User: The target is a GPW/gp25 family protein from Kordiimonadales: MVTLEEDIVQSLIILLGTTPGERPMRPDYGCDLHRYLFEELDDSLCRYLRNLIQIAINRYEPRIDLNSVEYRADTAIGLIEFDIVYSVRTTSKVGNIVYPLYLEGGQPA

The starting nanobody, numbered sequentially along its chain, is: DVQLQASGGGSVQAGGSLRLSCVASQNISSGFPVGWYRQVPGSQRERVALIFRGRAYYAGSVEGRFTISRDNAKNSIYLQMNNLKPEDSAVYYCRAVFGKEYWGQGTQVTVSS

Backbone model:
């Protein structure tokens, strides 16, 4: 049995992991994070990706109010972890997820 | 909720070895980062090693000396620490992500000269 809170977590992971155009019936659904897979990880890129995440969540996950998206970057390995905190509108409960994104660009060999 | 139980810390002389273990109360997903962090008082917690998408990553200061591994049948993550140095002394925390972030309670590692 999947609770509302669990369903929201799954929905967010799917949203952020979907490239726009992958869903024929909803071609604008998703978040275009993989477009930057080969970019070098820096703070400017992290802020830009954070904004893409905020826009996608606000557009496609109506069950929550998004409180914050913060990030922790490990430039040595090209890993960004987005800390996404939200409130469930119907219950007022606070939830959170950590969404990892691995970029291949700029990696040491 | 997932619970992580860390163990295996202790006192050892420089050049010695320790093996840290972290047991999860549920299966550990391979699609999310799992790993070990450490913290010295007054400093931020730092990544020591992690597994993500089938690859292991290490802090430069421990590469070649530490090995992270997992045993899915036991829901466990291990850190084999060889050739320990005094600067490796810290509280070691396991961390796993299953949508949410979970931390173990920490295990103290102390390396004397």
């Amino acid at each position: 049995m999947v609770t509302l809170e669990e369903d929201i977590v799954q929905s967010l992971i799917i949203l952020l992991g979907t490239t726009p155009g992958e869903r024929p019936m909803r071609p604008d659904y998703g978040c275009d994070l993989h477009r930057y897979l080969f970019e070098e990880l820096d703070d400017s890129l992290c802020r830009y990706l954070r904004n893409l995440i905020q826009i996608a969540i606000n557009r496609y996950e109506p069950r929550i109010d998004l409180n914050s998206v913060e990030y922790r970057a490990d430039t040595a390995i090209g890993l960004i972890e987005f800390d996404i905190v939200y409130s469930v509108r119907t219950t007022s409960k606070v939830g959170n997820i950590v969404y990892p994104l691995y970029l291949e660009g700029g990696q040491p060999a | 909720d997932v619970q992580l139980q860390a163990s295996g810390g202790g006192s050892v002389q420089a050049g010695g070895s320790l093996r840290l273990s972290c047991v999860a109360s549920q299966n550990i997903s391979s699609g999310f980062p799992v790993g070990w962090y450490r913290q010295v008082p007054g400093s931020q917690r730092e990544r020591v090693a992690l597994i993500f998408r089938g690859r292991a990553y290490y802090a430069g200061s421990v590469e070649g000396r530490f090995t992270i591994s997992r045993d899915n049948a036991k829901n466990s993550i291990y850190l084999q620490m060889n050739n320990l140095k005094p600067e490796d002394s810290a509280v070691y925390y396991c961390r796993a992500v299953f949508g949410k972030e979970y931390w173990g309670q920490g295990t103290q590692v102390t390396v004397s000269s």

Advisor: All structures and binding effects here are predictions from modelled interfaces, not measurements.

User: What does G99R+E101W do in the binder's CDR3?

Advisor: Predicted affinity decreases sharply. In the starting design, binder G99 makes a backbone-to-backbone hydrogen bond with target V98, and binder E101 forms a salt bridge with target R72. The variant has no reliable pose, so its contacts are unknown. W101 cannot supply the negative charge, and R99 may crowd the paired backbones. Neither replacement is kept.

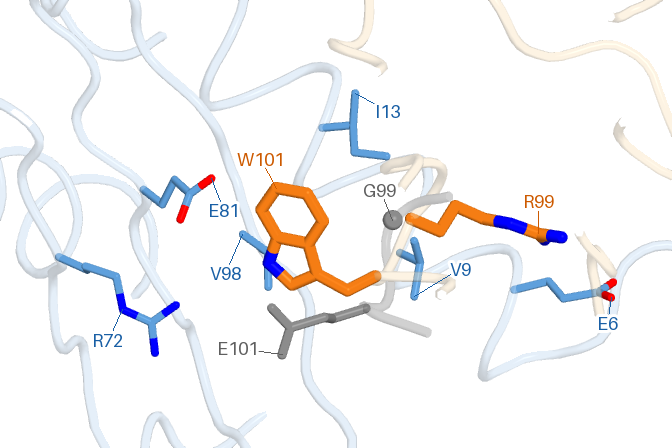
G99R+E101W near target R72, E81 and V98, with old side chains gray, new ones orange and target residues blue. Throughout, dashed lines are the polar contacts of just the one model drawn; the text counts only contacts that most of the models share.

User: How about P33T+Y57N, in CDR1 and CDR2?

Advisor: Predicted affinity is about the same. Binder P33 rests against target P100, which T33 only grazes. Binder N57 keeps the tyrosine's contact with target I77 but loses target Y102. Binder F32 leaves target I13 and P100, and binder F52 leaves target L79. New contacts may compensate: binder R55 forms a salt bridge with target E104, and binder F98 meets target I13. The starting design stays.

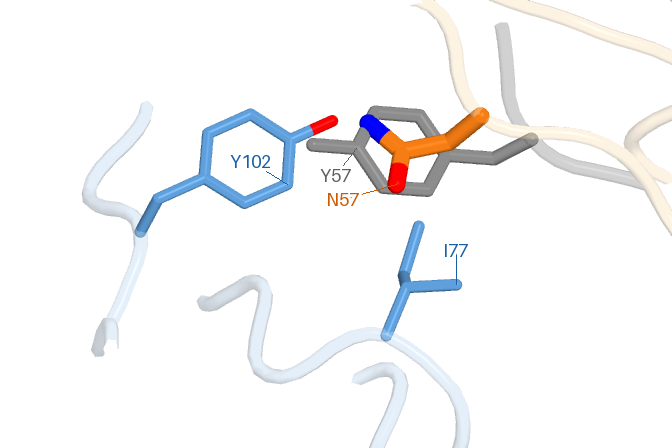
Y57N beside target I77 and Y102.

User: What happens with F32Y+R95F?

Advisor: There is a large decrease in predicted affinity, and both are dropped. Binder F32 in CDR1 lies against target I13 and P100, while binder R95 in CDR3 pairs with target E81 despite the like charge of target R72 nearby. The variant cannot be placed with confidence. Losing the salt bridge is a plausible cause, but the two replacements are not separated.

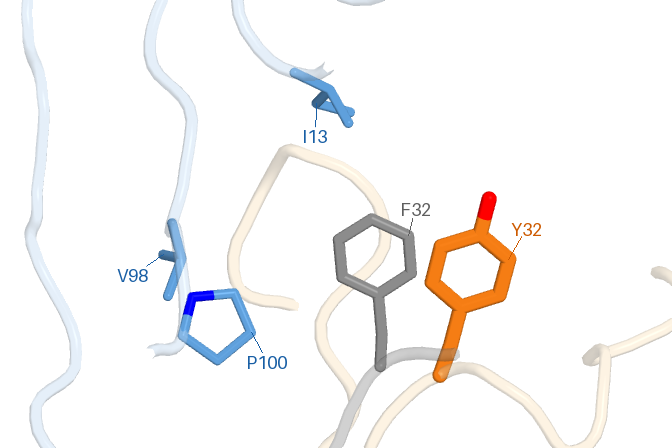
F32Y laid onto the earlier design's pose, near target I13, V98 and P100.

User: And R55Q+Y57P, both in CDR2?

Advisor: Predicted affinity hardly moves. Binder Q55 preserves the arginine's hydrogen bond to target Y102 and also leans against that residue. Binder P57 still touches target I77 but no longer target Y102, suggesting that an aromatic ring is dispensable here. The starting sequence remains the best design so far.

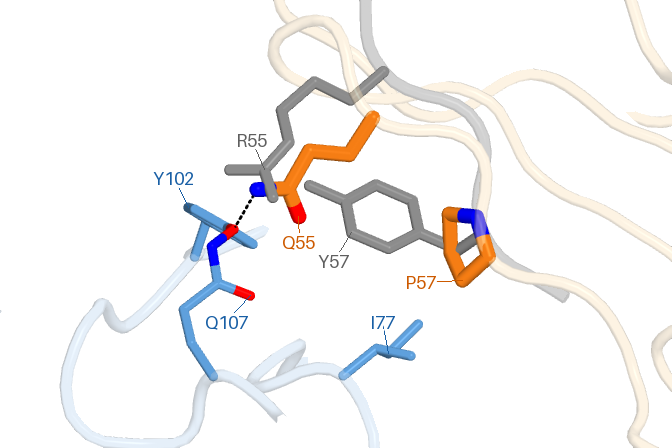
R55Q+Y57P with target I77, Y102 and Q107.

User: What comes of G99I+K100Y?

Advisor: Predicted affinity decreases, so neither carries forward. Beforehand, binder K100 only brushes target N96, while binder G99 bonds to the backbone of target V98. No dependable pose emerges afterward. Glycine allows backbone shapes that branched isoleucine resists, which may matter alongside this target strand.

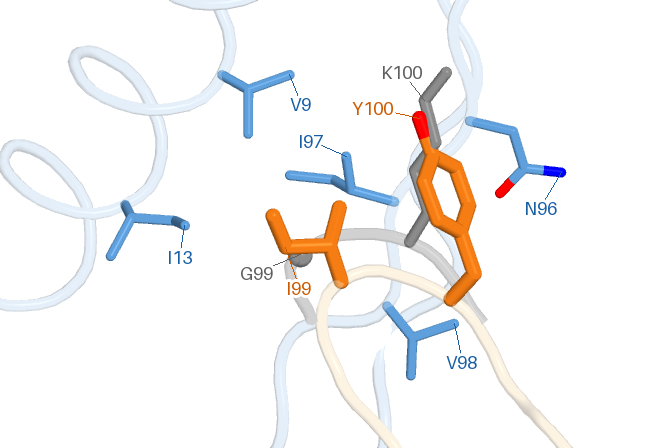
G99I+K100Y beside target N96, I97 and V98.

User: How does P33L+R95L fare?

Advisor: It brings a steep decrease in predicted affinity and is set aside. Binder P33 originally touches target P100, and binder R95 pairs with target E81. Where the leucines would sit is uncertain. As with R95F, an uncharged side chain cannot form that salt bridge, which casts suspicion on position 95.

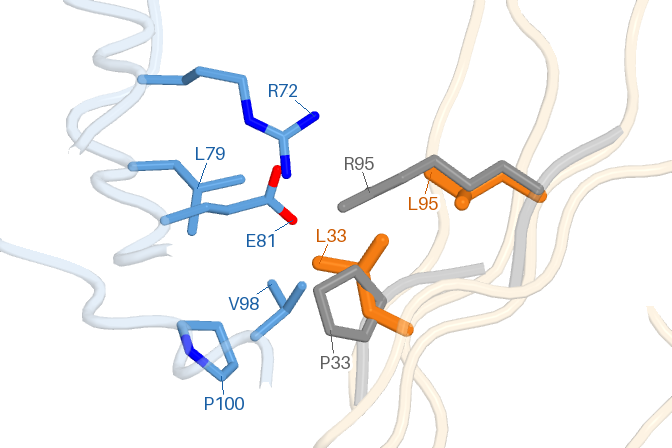
P33L+R95L overlaid on the earlier design's pose, with target R72, E81 and P100.

User: What about F52Y+Y57M in CDR2?

Advisor: Predicted affinity increases, making this the best design so far, and both replacements carry forward. Binder Y52 covers target L79, P100 and Y102 as the phenylalanine does, and binder M57 retains target I77 and Y102. The added hydroxyl or the flexible methionine might fit this largely nonpolar surface better, but the unchanged contacts do not explain the gain.

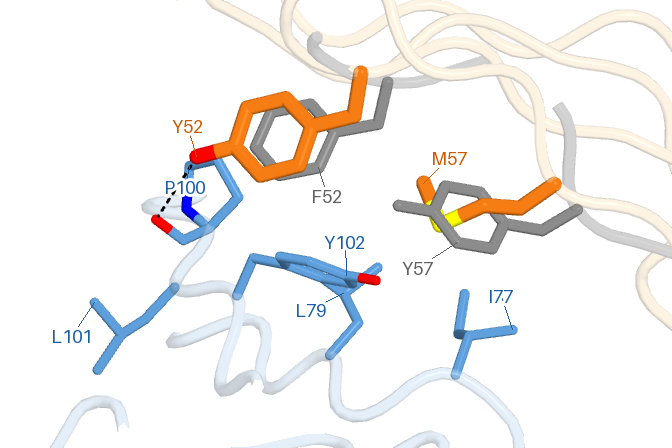
F52Y+Y57M with target I77, L79, P100 and Y102.

User: On that background, what does F32Y+R55K do?

Advisor: It leaves predicted affinity essentially unchanged. Binder Y32 holds on to target I13 but loses target P100. Binder K55 stays against target Y102, exchanging the hydrogen bond there for a salt bridge with target E104, and binder L50 gains contact with target L79. Gains and losses may cancel, and the pair is not adopted.

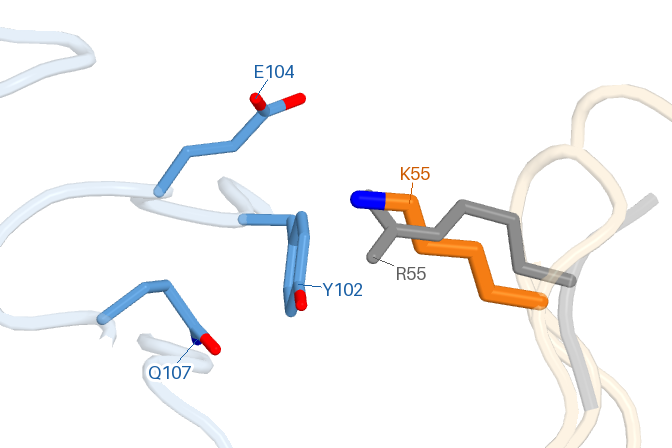
R55K near target Y102, E104 and Q107.

User: What is the effect of Y52V+E101N?

Advisor: Predicted affinity decreases greatly, and both are discarded. Binder Y52 spans target L79, P100 and Y102, and binder E101 pairs with target R72. The variant's binding position is unresolved. Valine may be too short to cover that patch, and asparagine lacks the charge, so either could contribute.

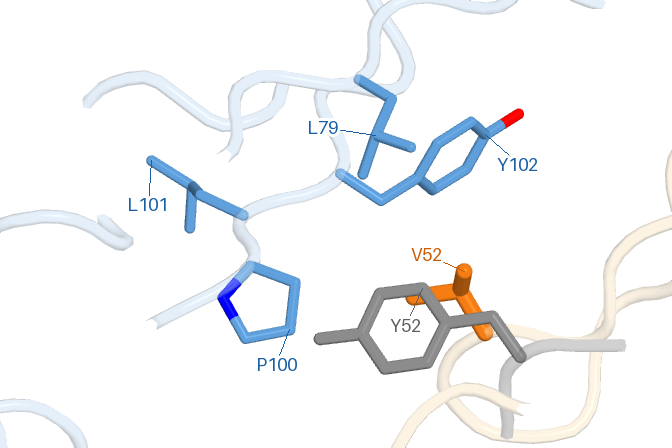
Y52V beside target L79, P100, L101 and Y102.

User: And R55Q+R95S?

Advisor: The decrease in predicted affinity is large, so the best design so far stands. There, binder R55 touches and hydrogen-bonds to target Y102, and binder R95 bridges to target E81. The variant gives no trustworthy pose. Since R55Q is tolerated alongside Y57P, losing binder R95 is the likelier cause, with small polar serine apparently no better a substitute than hydrophobic residues.

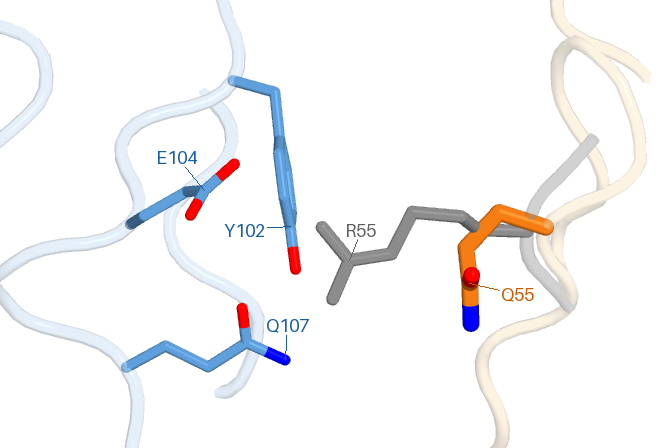
R55Q placed on the earlier design's pose, near target Y102, E104 and Q107.

User: How does G31F+F32Y in CDR1 turn out?

Advisor: Predicted affinity increases strongly, and both join the best design so far. Binder position 31 has no persistent target contact before or after, and binder Y32 keeps target P100 while releasing target I13. Binder F98 takes up target I13, and binder Y52 gains a hydrogen bond to the backbone of target Y102. Meanwhile, binder R55 loses its hydrogen bond to target Y102, and binder E101 its salt bridge with target R72. F32Y brings no gain alongside R55K, so G31F may help by reshaping the loop, though it is not tested alone.

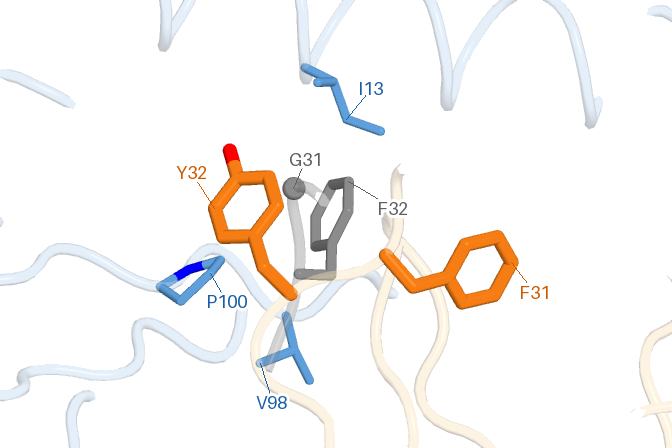
G31F+F32Y with target I13, V98 and P100.

User: What follows from R55P+R95L?

Advisor: Predicted affinity decreases markedly, and neither is retained. Before the change, binder R55 lies against target Y102 and binder R95 pairs with target E81. The new contacts cannot be read reliably. Proline could distort CDR2, but the feature shared with several earlier losses is removal of binder R95.

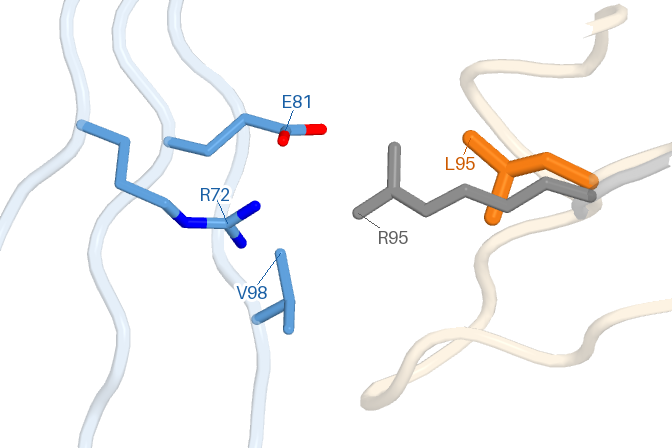
R95L superimposed on the earlier design's pose, with target R72, E81 and V98.

User: What about R55F+F98L?

Advisor: Predicted affinity holds roughly level. Binder F55 sits against target Y102 as the arginine does, and binder L98 takes over the phenylalanine's contact with target I13. Both sites seem to accept different sources of nonpolar surface. The best design so far is unchanged.

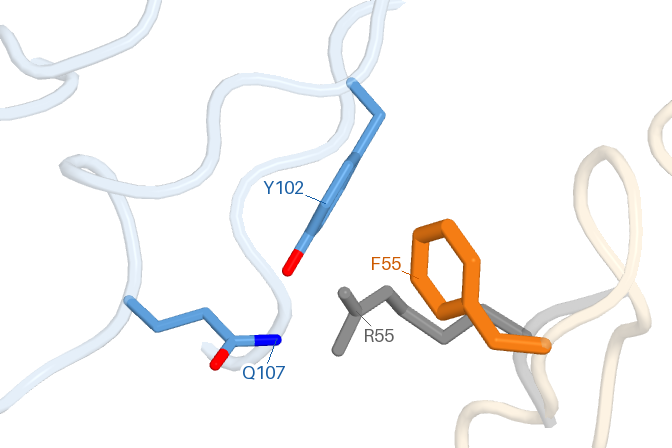
R55F beside target Y102 and Q107.

User: How does V97S+E101L do in CDR3?

Advisor: A large decrease in predicted affinity rules it out. Binder V97 and E101 both rest on target V98, whereas binder S97 only skims it and binder L101 scarcely reaches target V98 or R72. Binder Y52 loses its bond to the backbone of target Y102, and binder F98 leaves target I13. Binder F31, P33 and K100 gain contacts with target P100, L79 and N96, respectively, apparently without compensating. Looser packing around target V98 is a plausible cause.

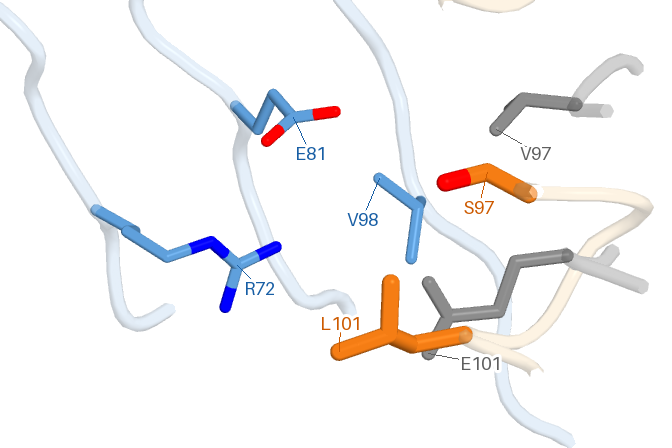
V97S+E101L near target R72, E81 and V98.

User: What does Y52R+G99Q give?

Advisor: Predicted affinity decreases steeply, and the pair is dropped. Binder Y52 lies across target L79, P100, L101 and Y102, hydrogen-bonding to the target backbone at P100 and Y102, while binder G99 bonds to target V98. No convincing pose is found for the variant. Arginine may suit the nonpolar patch poorly, and glutamine, like the other replacements for G99, may disturb backbone pairing.

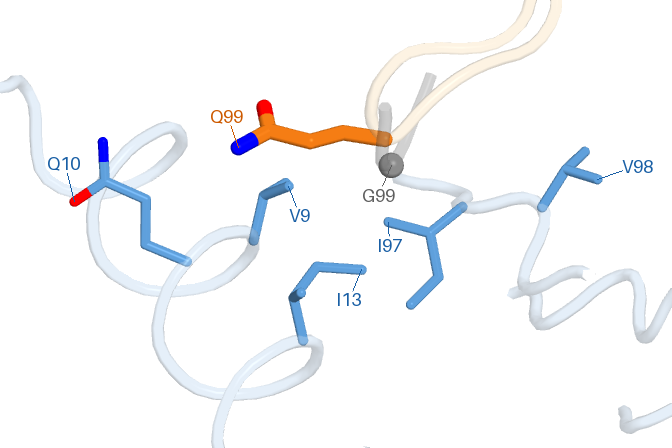
G99Q with target V9, I13, I97 and V98.

User: And P33L+A56P?

Advisor: Predicted affinity increases, and both replacements are kept. Binder L33 maintains the proline's contact with target P100, while binder position 56 in CDR2 makes no lasting contact either way. Binder Y32 gains contacts with target I13 and Y99 and a hydrogen bond to the backbone of target V98, although binder Y52 loses its bond to the backbone of target Y102. Removing one proline may let CDR1 settle, and adding another may stiffen CDR2, but their contributions cannot be separated.

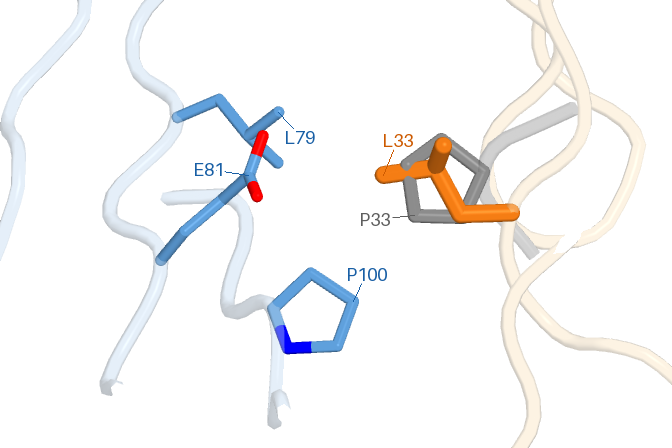
P33L near target L79, E81 and P100.

User: Which design is best overall, and what does this target want from a binder?

Advisor: The best carries G31F+F32Y+P33L+F52Y+A56P+Y57M, with a confidently modelled interface and a large increase in predicted affinity over the start. Its sequence is: DVQLQASGGGSVQAGGSLRLSCVASQNISSFYLVGWYRQVPGSQRERVALIYRGRPMYAGSVEGRFTISRDNAKNSIYLQMNNLKPEDSAVYYCRAVFGKEYWGQGTQVTVSS

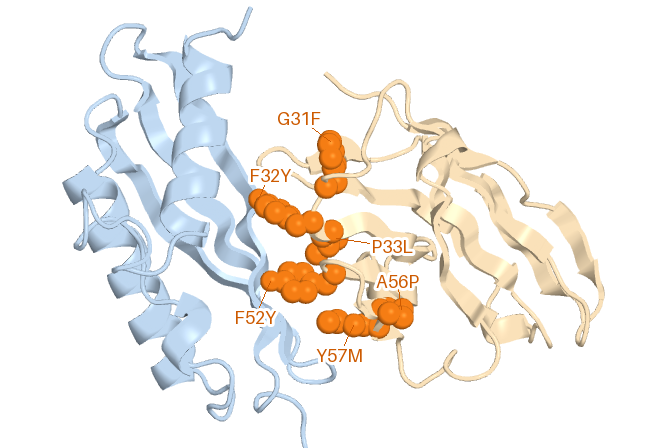
The whole final complex, with the target pale blue, the binder pale orange and side chains that differ from the start as orange spheres.

The predictions favor covering the target strand from V98 to Y102 with nonpolar side chains while hydrogen-bonding to its backbone. Binder Y32 and Y52 do both. Binder L33, M57, V97 and F98 add hydrophobic contact with target P100, I77, V98 and I13, respectively. Binder F31 and P56 accompany gains without steady contacts, perhaps through loop shape.

They also favor keeping binder R95 opposite target E81, and glycine at binder position 99 for backbone pairing. Binder framework residue R47 forms a salt bridge with target D74, though its importance is untested. Binder positions 55 and 57 tolerate varied side chains, and 98 accepts leucine.

The changes to avoid are replacing binder R95, G99 or E101, putting valine or arginine at 52, and putting serine at 97. Each accompanies lower predicted affinity, though always with a second replacement. The case for binder E101 is less certain, since its partners could explain those losses and its salt bridge is absent from the best design.